# Side-chain edits in a minibinder against the ferric uptake regulation protein

The target was the bacterial ferric uptake regulation protein.

Target sequence: MPESNNSSAETLRGSGLRATPTRTAVIDVLRATNSHMTASEIIRNLNATKKTFDQSTVYRVLSDLSRVGLIAESRMSPGDTVFEWISQSNHHHLLCTNCSRTMPLDNQLVQEFISKVHNRHGFHVNATHLIVSGTEHTCPDNNN

Starting binder, a 63-residue minibinder: QKLPYYKFEIEVIIGGKEYESRFYQPDLEYGEEVAERIIKFFMKFGKPNDPVKIKLKVTKVNN

Folding the sequences together gives this model.
Amino acid sequence: MPESNNSSAETLRGSGLRATPTRTAVIDVLRATNSHMTASEIIRNLNATKKTFDQSTVYRVLSDLSRVGLIAESRMSPGDTVFEWISQSNHHHLLCTNCSRTMPLDNQLVQEFISKVHNRHGFHVNATHLIVSGTEHTCPDNNN
Amino acid sequence: QKLPYYKFEIEVIIGGKEYESRFYQPDLEYGEEVAERIIKFFMKFGKPNDPVKIKLKVTKVNN
Repeated sequence: MPESNNSSAETLRGSGLRATPTRTAVIDVLRATNSHMTASEIIRNLNATKKTFDQSTVYRVLSDLSRVGLIAESRMSPGDTVFEWISQSNHHHLLCTNCSRTMPLDNQLVQEFISKVHNRHGFHVNATHLIVSGTEHTCPDNNN
Repeated sequence: QKLPYYKFEIEVIIGGKEYESRFYQPDLEYGEEVAERIIKFFMKFGKPNDPVKIKLKVTKVNN
């Protein structure tokens, strides 16, 4: 599945979390493997980079990431909890205020908008779910 | 601006085994898509004609 081009740090900030080194590293491991991992497997992958990460901190990070919606927790047999990255596909929408239908808003168009906001206002937009309200040209309720 | 969050709790019982998952999502529609993916993944552990029981609980929460 296509994944957002946002860095792990940008994704963390968009979810309301500070981009700490441990949080970023855990996300990077989960995104790179794109599979279900136990906490032990995550810790082993983190420590393969010659950095030592405290186990209790890693467990706390996993809990934080779950609560903000970046990972899912699953149990496939008693006692085995696995974690998986939830794809942060940008899913921006147009909302018709007349009929309440939604339509996908082109991701490339949104990226161009975000880039122009940054260039003109010095503002970094952290959007994964932008909703733009308006009316369809050919709204079904007003079909001409 | 901060969006409301939805807690999704999934339980699938198939082939006499229980599979559980939980996650949070601020977007109800996307959360439903994620839940469907997880349910389909759990369904792979069943055999043809196994009866399946699926429970999905969605709770609106503040983050």

All structures and binding outcomes here are computed predictions, not measurements.

1. Applied to the starting design, which served as the first reference, F42L was predicted to disfavor binding. F42, in the binder's first helix, had grazed target S74 and M76, whereas leucine reached only M76. The larger ring probably filled this space better, light though its contacts were. The edit was dropped.

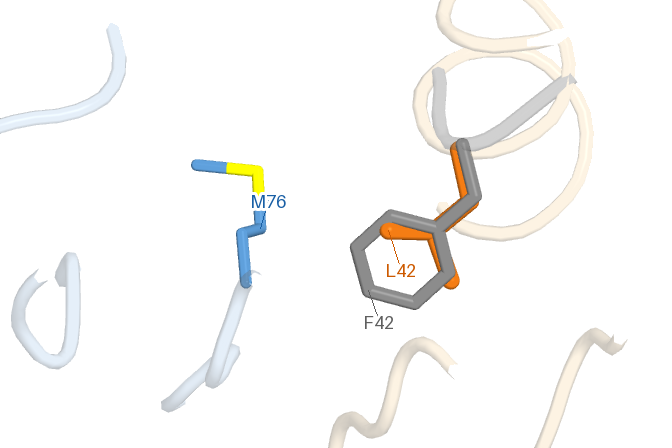
F42L near target M76, with the old binder laid onto the new pose, the old side chain gray, the new one orange and target residues blue. Throughout, dashed lines are the polar contacts of just the one model drawn; the text follows the consensus of the predictions, so the two can differ.

2. When R22Q+D27E+Y30F was made, predicted binding fell sharply, and the variant could not be placed reliably on the target. In the reference, binder R22 formed a salt bridge with target E73, D27 hydrogen-bonded to target H91 and H129, and Y30 hydrogen-bonded to the backbone of target S87. Phenylalanine lacks the hydroxyl for that last bond, but the loss could not be assigned to one edit.

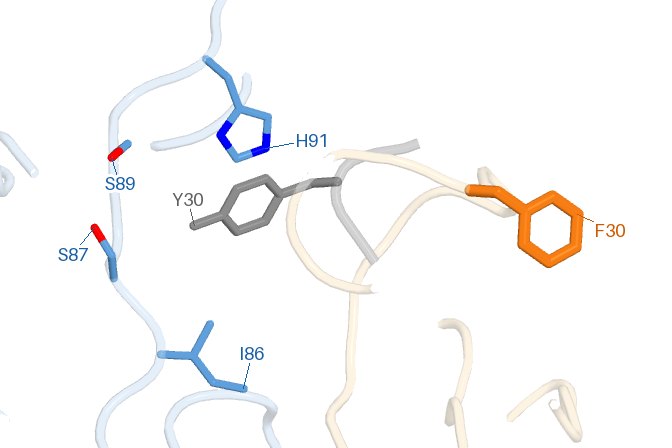
Y30F near target I86, S87, S89 and H91, with the variant laid onto the earlier design's pose.

3. Carrying E18P+D27N+N63T, the binder was about unchanged in predicted binding. P18, in its second strand, lay against target S77 and made a backbone hydrogen bond to it, while N27 gave up the aspartate's bonds to target H91 and H129. The terminal residue still only brushed target R67. Gain and loss may have cancelled, or both may have mattered little. The reference stood.

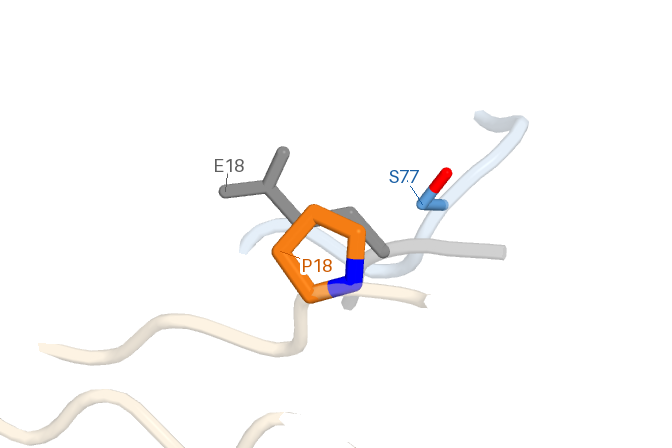
E18P beside target S77.

4. In the Y30I variant, the predicted interaction was greatly weakened, and no dependable pose emerged. Y30, in the binder's first helix, had rested against target H91 while bonding to the backbone of target S87. Isoleucine offers neither a flat ring nor a hydroxyl, so the result suggested that tyrosine anchored this part of the interface.

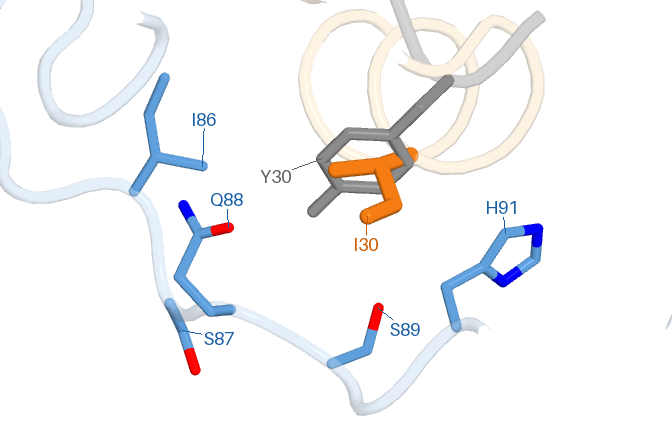
Y30I with target I86, S87, Q88, S89 and H91.

5. Taken together, F23E+F45M appeared to disfavor binding in the model, which left the pose uncertain. F23, on the binder's second strand, had covered target A72 and I86, and F45, on its first helix, had leaned on target M76. A carboxylate on a nonpolar patch is a likely liability, although the methionine may have contributed.

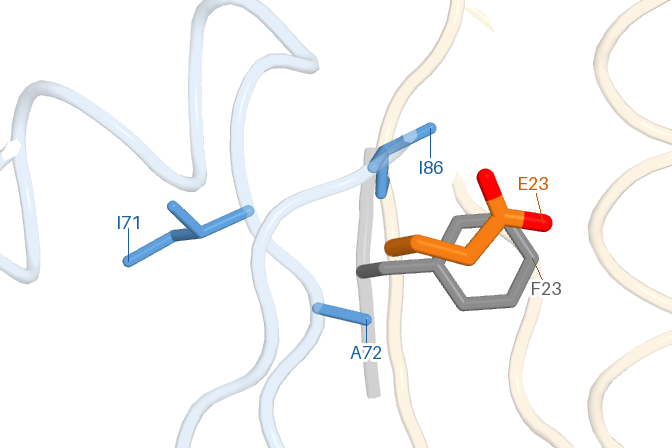
F23E with target I71, A72 and I86.

6. Applied to the reference, F23Y+V34T+F41L was predicted to disfavor binding strongly, and yielded no trustworthy complex. Binder F23 and V34 had both contacted target I86, and F41 had lain against target H36 and M76. The edits brought hydroxyls to one hydrophobic cluster and removed a ring from another. Either change could have been costly.

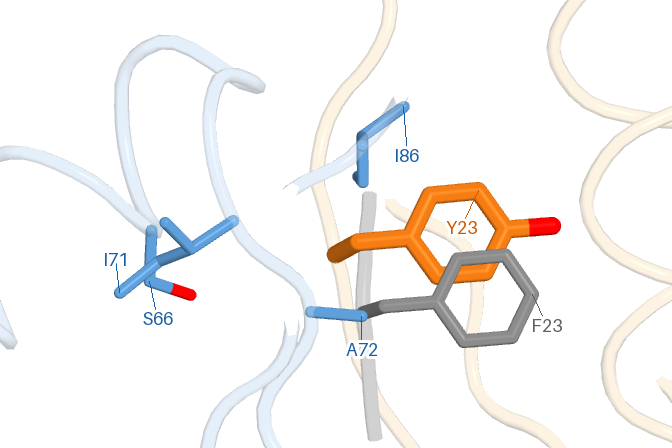
F23Y with target S66, I71, A72 and I86.

7. When Y5P was made, predicted binding stayed about where it was. Y5, in the binder's N-terminal loop, had rested on target V68, and proline kept no lasting contact. The pose shifted, however, bringing binder P4 onto V68 and L3 onto target R67. These neighbors apparently made up for the tyrosine. The edit was not adopted at this point.

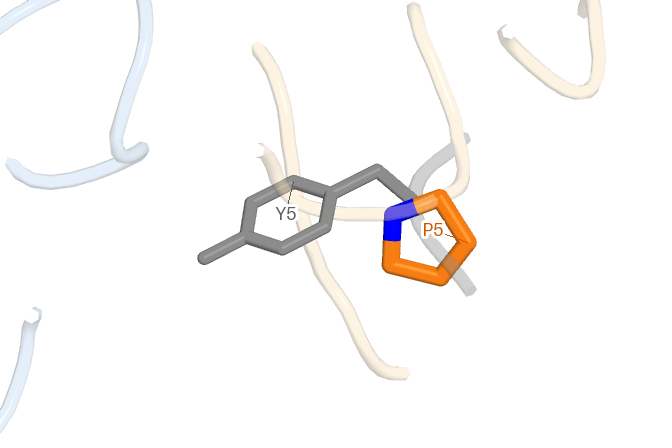
Y5P, with the old binder laid onto the new pose and no target residue near enough to be drawn.

8. Carrying R22E+E29S, the binder was essentially unchanged in predicted binding. E22 kept the backbone hydrogen bond with target E73, although the salt bridge gave way to like charges close together. Binder position 29 had no stable contact in either form, and binder E33 gained a hydrogen bond to target H91. Strand pairing seemed to matter more at position 22 than charge did. Neither edit was kept.

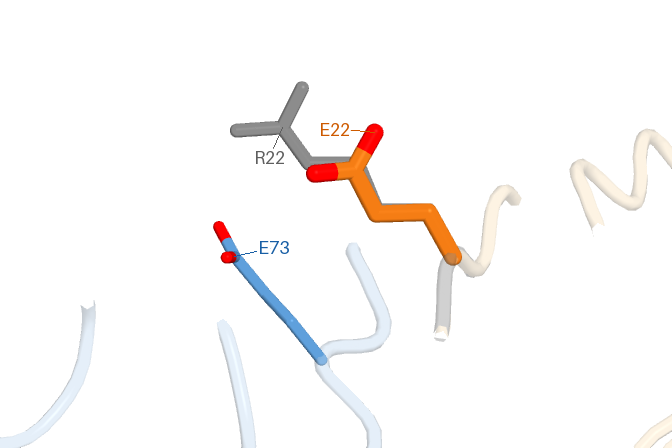
R22E beside target E73, with the old binder laid onto the new pose.

9. In the Y5P+E33K variant, the predicted interaction was strengthened. As with Y5P alone, binder L3 and P4 settled on target R67 and V68. Since that edit had been neutral by itself, the gain pointed to E33K or to the combination. Position 33, in the first helix, held no persistent target contact before or after, so the contacts did not explain the benefit. This variant became the reference.

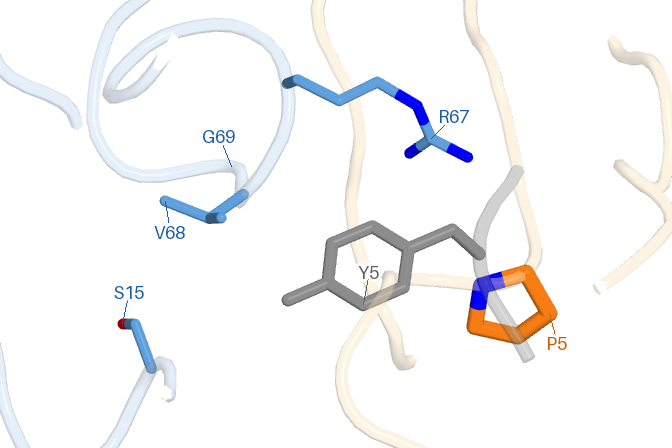
Y5P with target S15, R67, V68 and G69.

10. Taken on its own, F23L appeared to disfavor binding in the model. Leucine still contacted target A72 and I86, so the partners were the same and the side chain remained nonpolar. The patch probably needed the broader surface of a phenyl ring as well as hydrophobic character. F23 was retained.

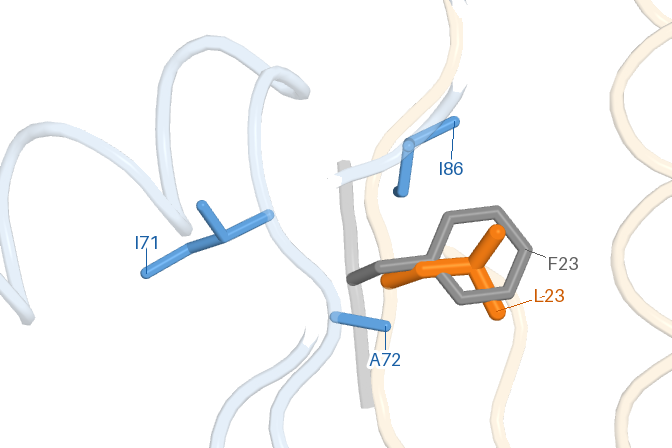
F23L with target I71, A72 and I86.

11. Applied to the new reference, R37E+F45Y was predicted to disfavor binding. Binder R37 had skimmed target W85, a contact that glutamate lost, while Y45 lay on target M76 as phenylalanine had. Reversing the charge in this helix or adding a hydroxyl beside the methionine might each have been responsible, and the variant did not separate them.

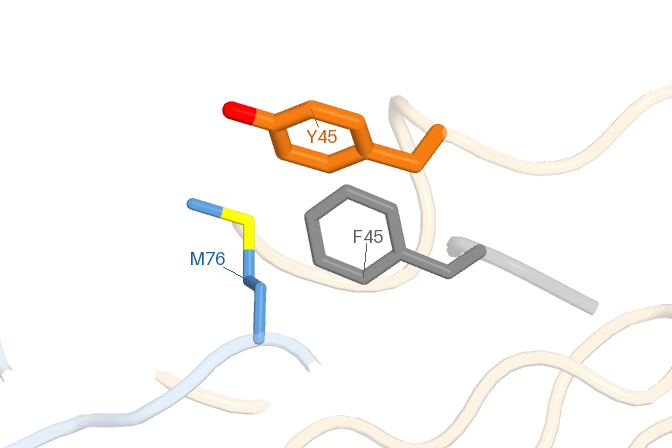
F45Y beside target M76.

12. When L3P+F23M was made, predicted binding dropped steeply, with no reliable placement on the target. Binder L3 had lain along target R67, and F23 across target A72 and I86. A flexible methionine might have replaced the ring poorly, as leucine had, but proline could also have disturbed the N-terminal loop.

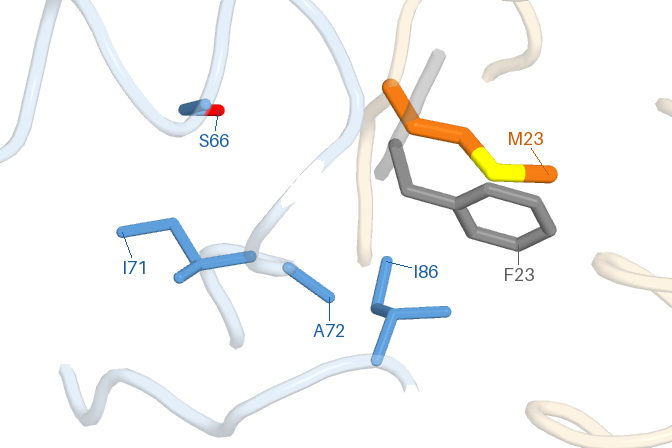
F23M with target S66, I71, A72 and I86.

13. Carrying I38W, the binder was severely impaired in predicted binding and had no well-defined pose. I38, in the first helix, had made only glancing contact with target A72 and E84. Light contact evidently did not imply spare room: the bulky indole probably crowded the interface or the binder's own core.

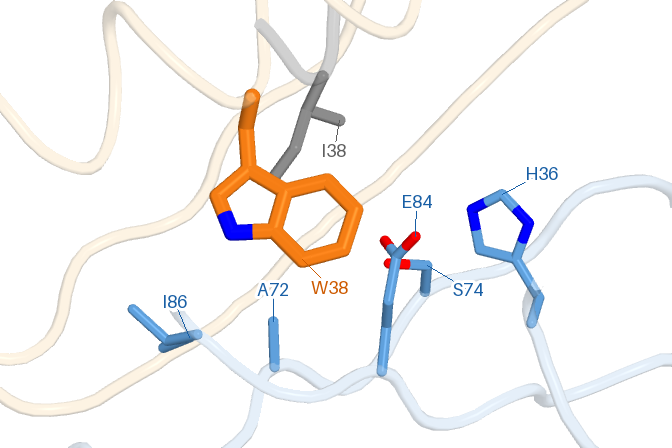
I38W with target H36, A72, S74, E84 and I86.

14. In the R22K variant, the predicted interaction was preserved. Lysine kept the backbone hydrogen bond with target E73 and lay against that residue without forming the salt bridge. As with glutamate at this position, the ion pair seemed dispensable while the strands stayed paired. The reference kept R22.

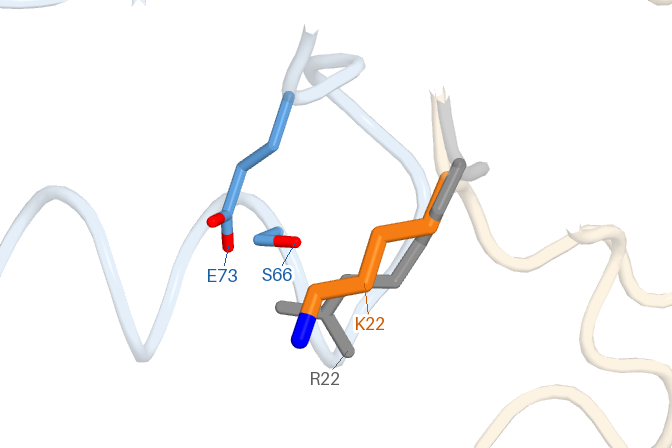
R22K with target S66 and E73.

15. Taken together, F23L+F42Y+V61R appeared to disfavor binding in the model. Binder L23 remained on target A72 and I86. Y42 exchanged packing on target S74 for a hydrogen bond to it and reached target M76, while binder S21 lost its bond to the backbone of target E73. R61 lost valine's faint contact with target R67. F23L had been unfavorable alone, and the other edits did not rescue it.

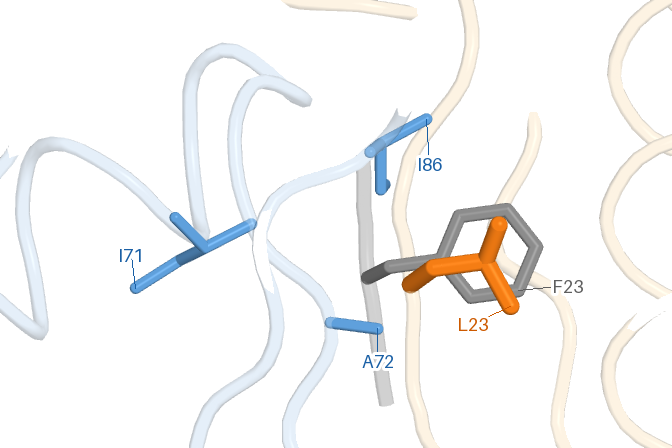
F23L with target I71, A72 and I86.

16. Applied to the reference, Y24Q+E29R+F42Y was predicted to disfavor binding. Binder Y24 had packed against target S66 and R67, which glutamine only brushed, and R29 lost a marginal contact with target T102. Binder P4 gained contact with R67, but E20 lost its salt bridge to target R75, and F41 left target M76. Y42 again bonded to target S74 while S21 lost its bond to target E73, hinting that the new hydroxyl disturbed the polar contacts along the strand.

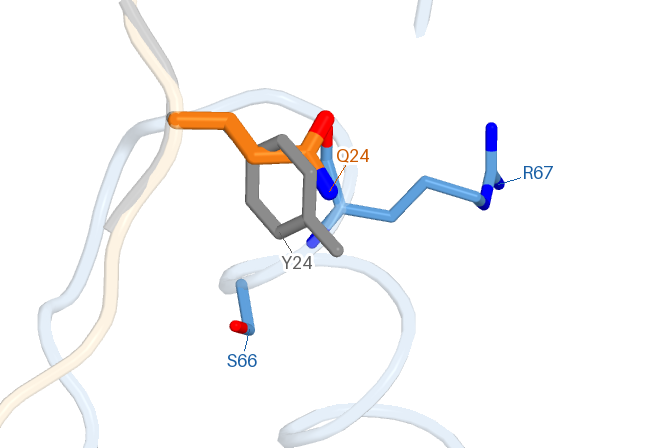
Y24Q near target S66 and R67, with the old binder laid onto the new pose.

17. When K2N+E18V+V61L was made, predicted binding went up. Binder N2 skimmed target S15 as lysine had, and V18 kept the backbone hydrogen bond with target S77 that glutamate made in the reference. Binder positions 61 and 3 both lost contact with target R67. Valine's preference for strands may have steadied the pairing, but the contacts did not account for the gain and no edit was isolated. All three were carried forward into the new reference.

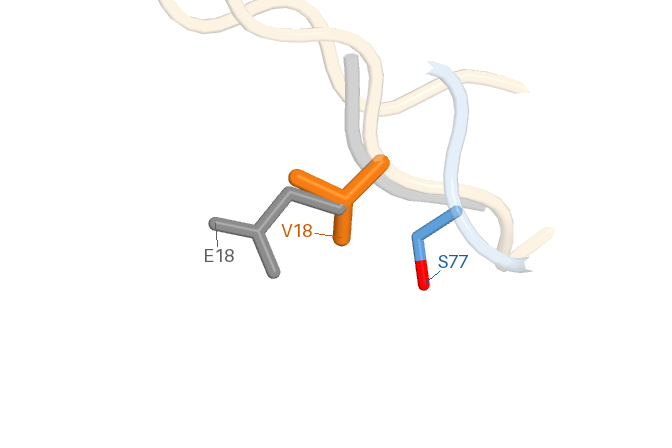
E18V beside target S77.

18. Carrying N2K+V34T+F45Y, the binder was greatly impaired in predicted binding, and its pose could not be trusted. N2K restored the original lysine at a position that had hardly reached target S15. The other edits added hydroxyls where binder V34 met target I86 and F45 met target M76. Each had appeared in an earlier unfavorable combination, which suggested, without isolating either, that these sites preferred nonpolar partners.

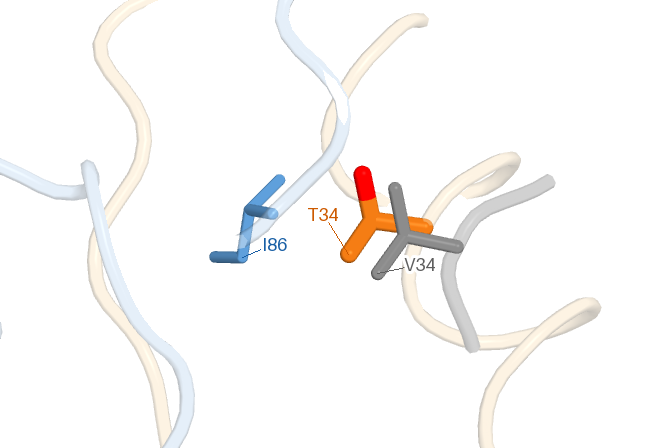
V34T beside target I86.

19. In the F41W variant, the predicted interaction was strengthened. Tryptophan kept the phenylalanine's contacts with target H36 and M76 and extended onto target S74. Unlike position 38 in the same helix, this site apparently had room for an indole, which could cover more of the target's surface. The edit was kept.

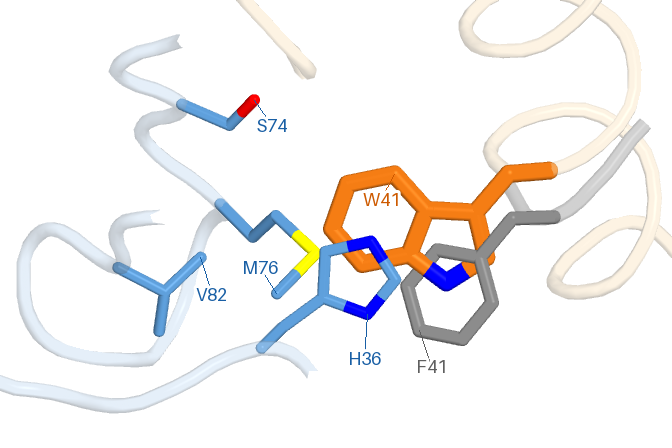
F41W with target H36, S74, M76 and V82.

The best design overall was this F41W variant, which carried K2N+Y5P+E18V+E33K+F41W+V61L relative to the start. It was predicted to bind far better than the starting binder, and its interface was modelled with confidence.

Final binder: QNLPPYKFEIEVIIGGKVYESRFYQPDLEYGEKVAERIIKWFMKFGKPNDPVKIKLKVTKLNN

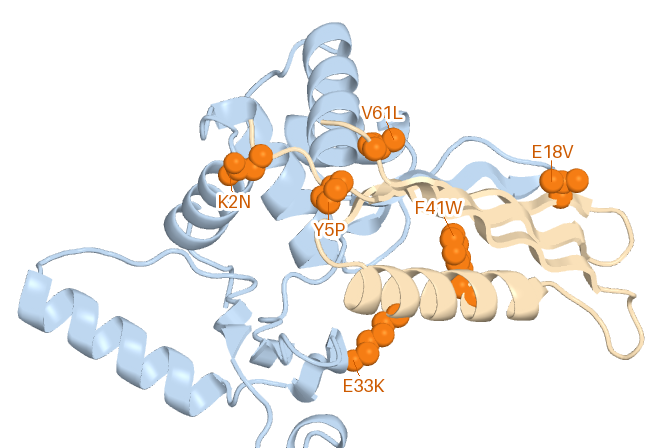
The whole final complex, with the target pale blue, the binder pale orange and the side chains that differ from the start as orange spheres.

The predictions favored a binder that paired a strand with the target and packed a helix beside it. In the final model, binder V18, E20 and R22 made backbone hydrogen bonds with target S77, R75 and E73, and S21 added hydrogen bonds to target E73 and S74. Position 22 tolerated either charge. Binder E20 and R37 formed salt bridges with target R75 and E84, though neither was tested by a single edit.

Around that strand, the predictions favored aromatic and nonpolar side chains. Binder F23 covered target A72 and I86, with V34 alongside on I86, and every variant that replaced either fared worse. Y30 supplied a ring against target H91 and a hydrogen bond to the backbone of target S87. Target M76 was surrounded by binder Y19, W41 and F45, with F42 on neighboring target S74. At the other edge, binder Y24 lay on target S66 and R67, and L3 and P4 on target R67 and V68.

The clearest changes to avoid, on these predictions, were leucine in place of the ring at binder position 23 or 42, isoleucine at 30 and tryptophan at 38. Added hydroxyls at 23, 34, 42 and 45 were also suspect, although they were seen only in combinations. Extra bulk was favored at position 41, where tryptophan broadened an existing aromatic contact.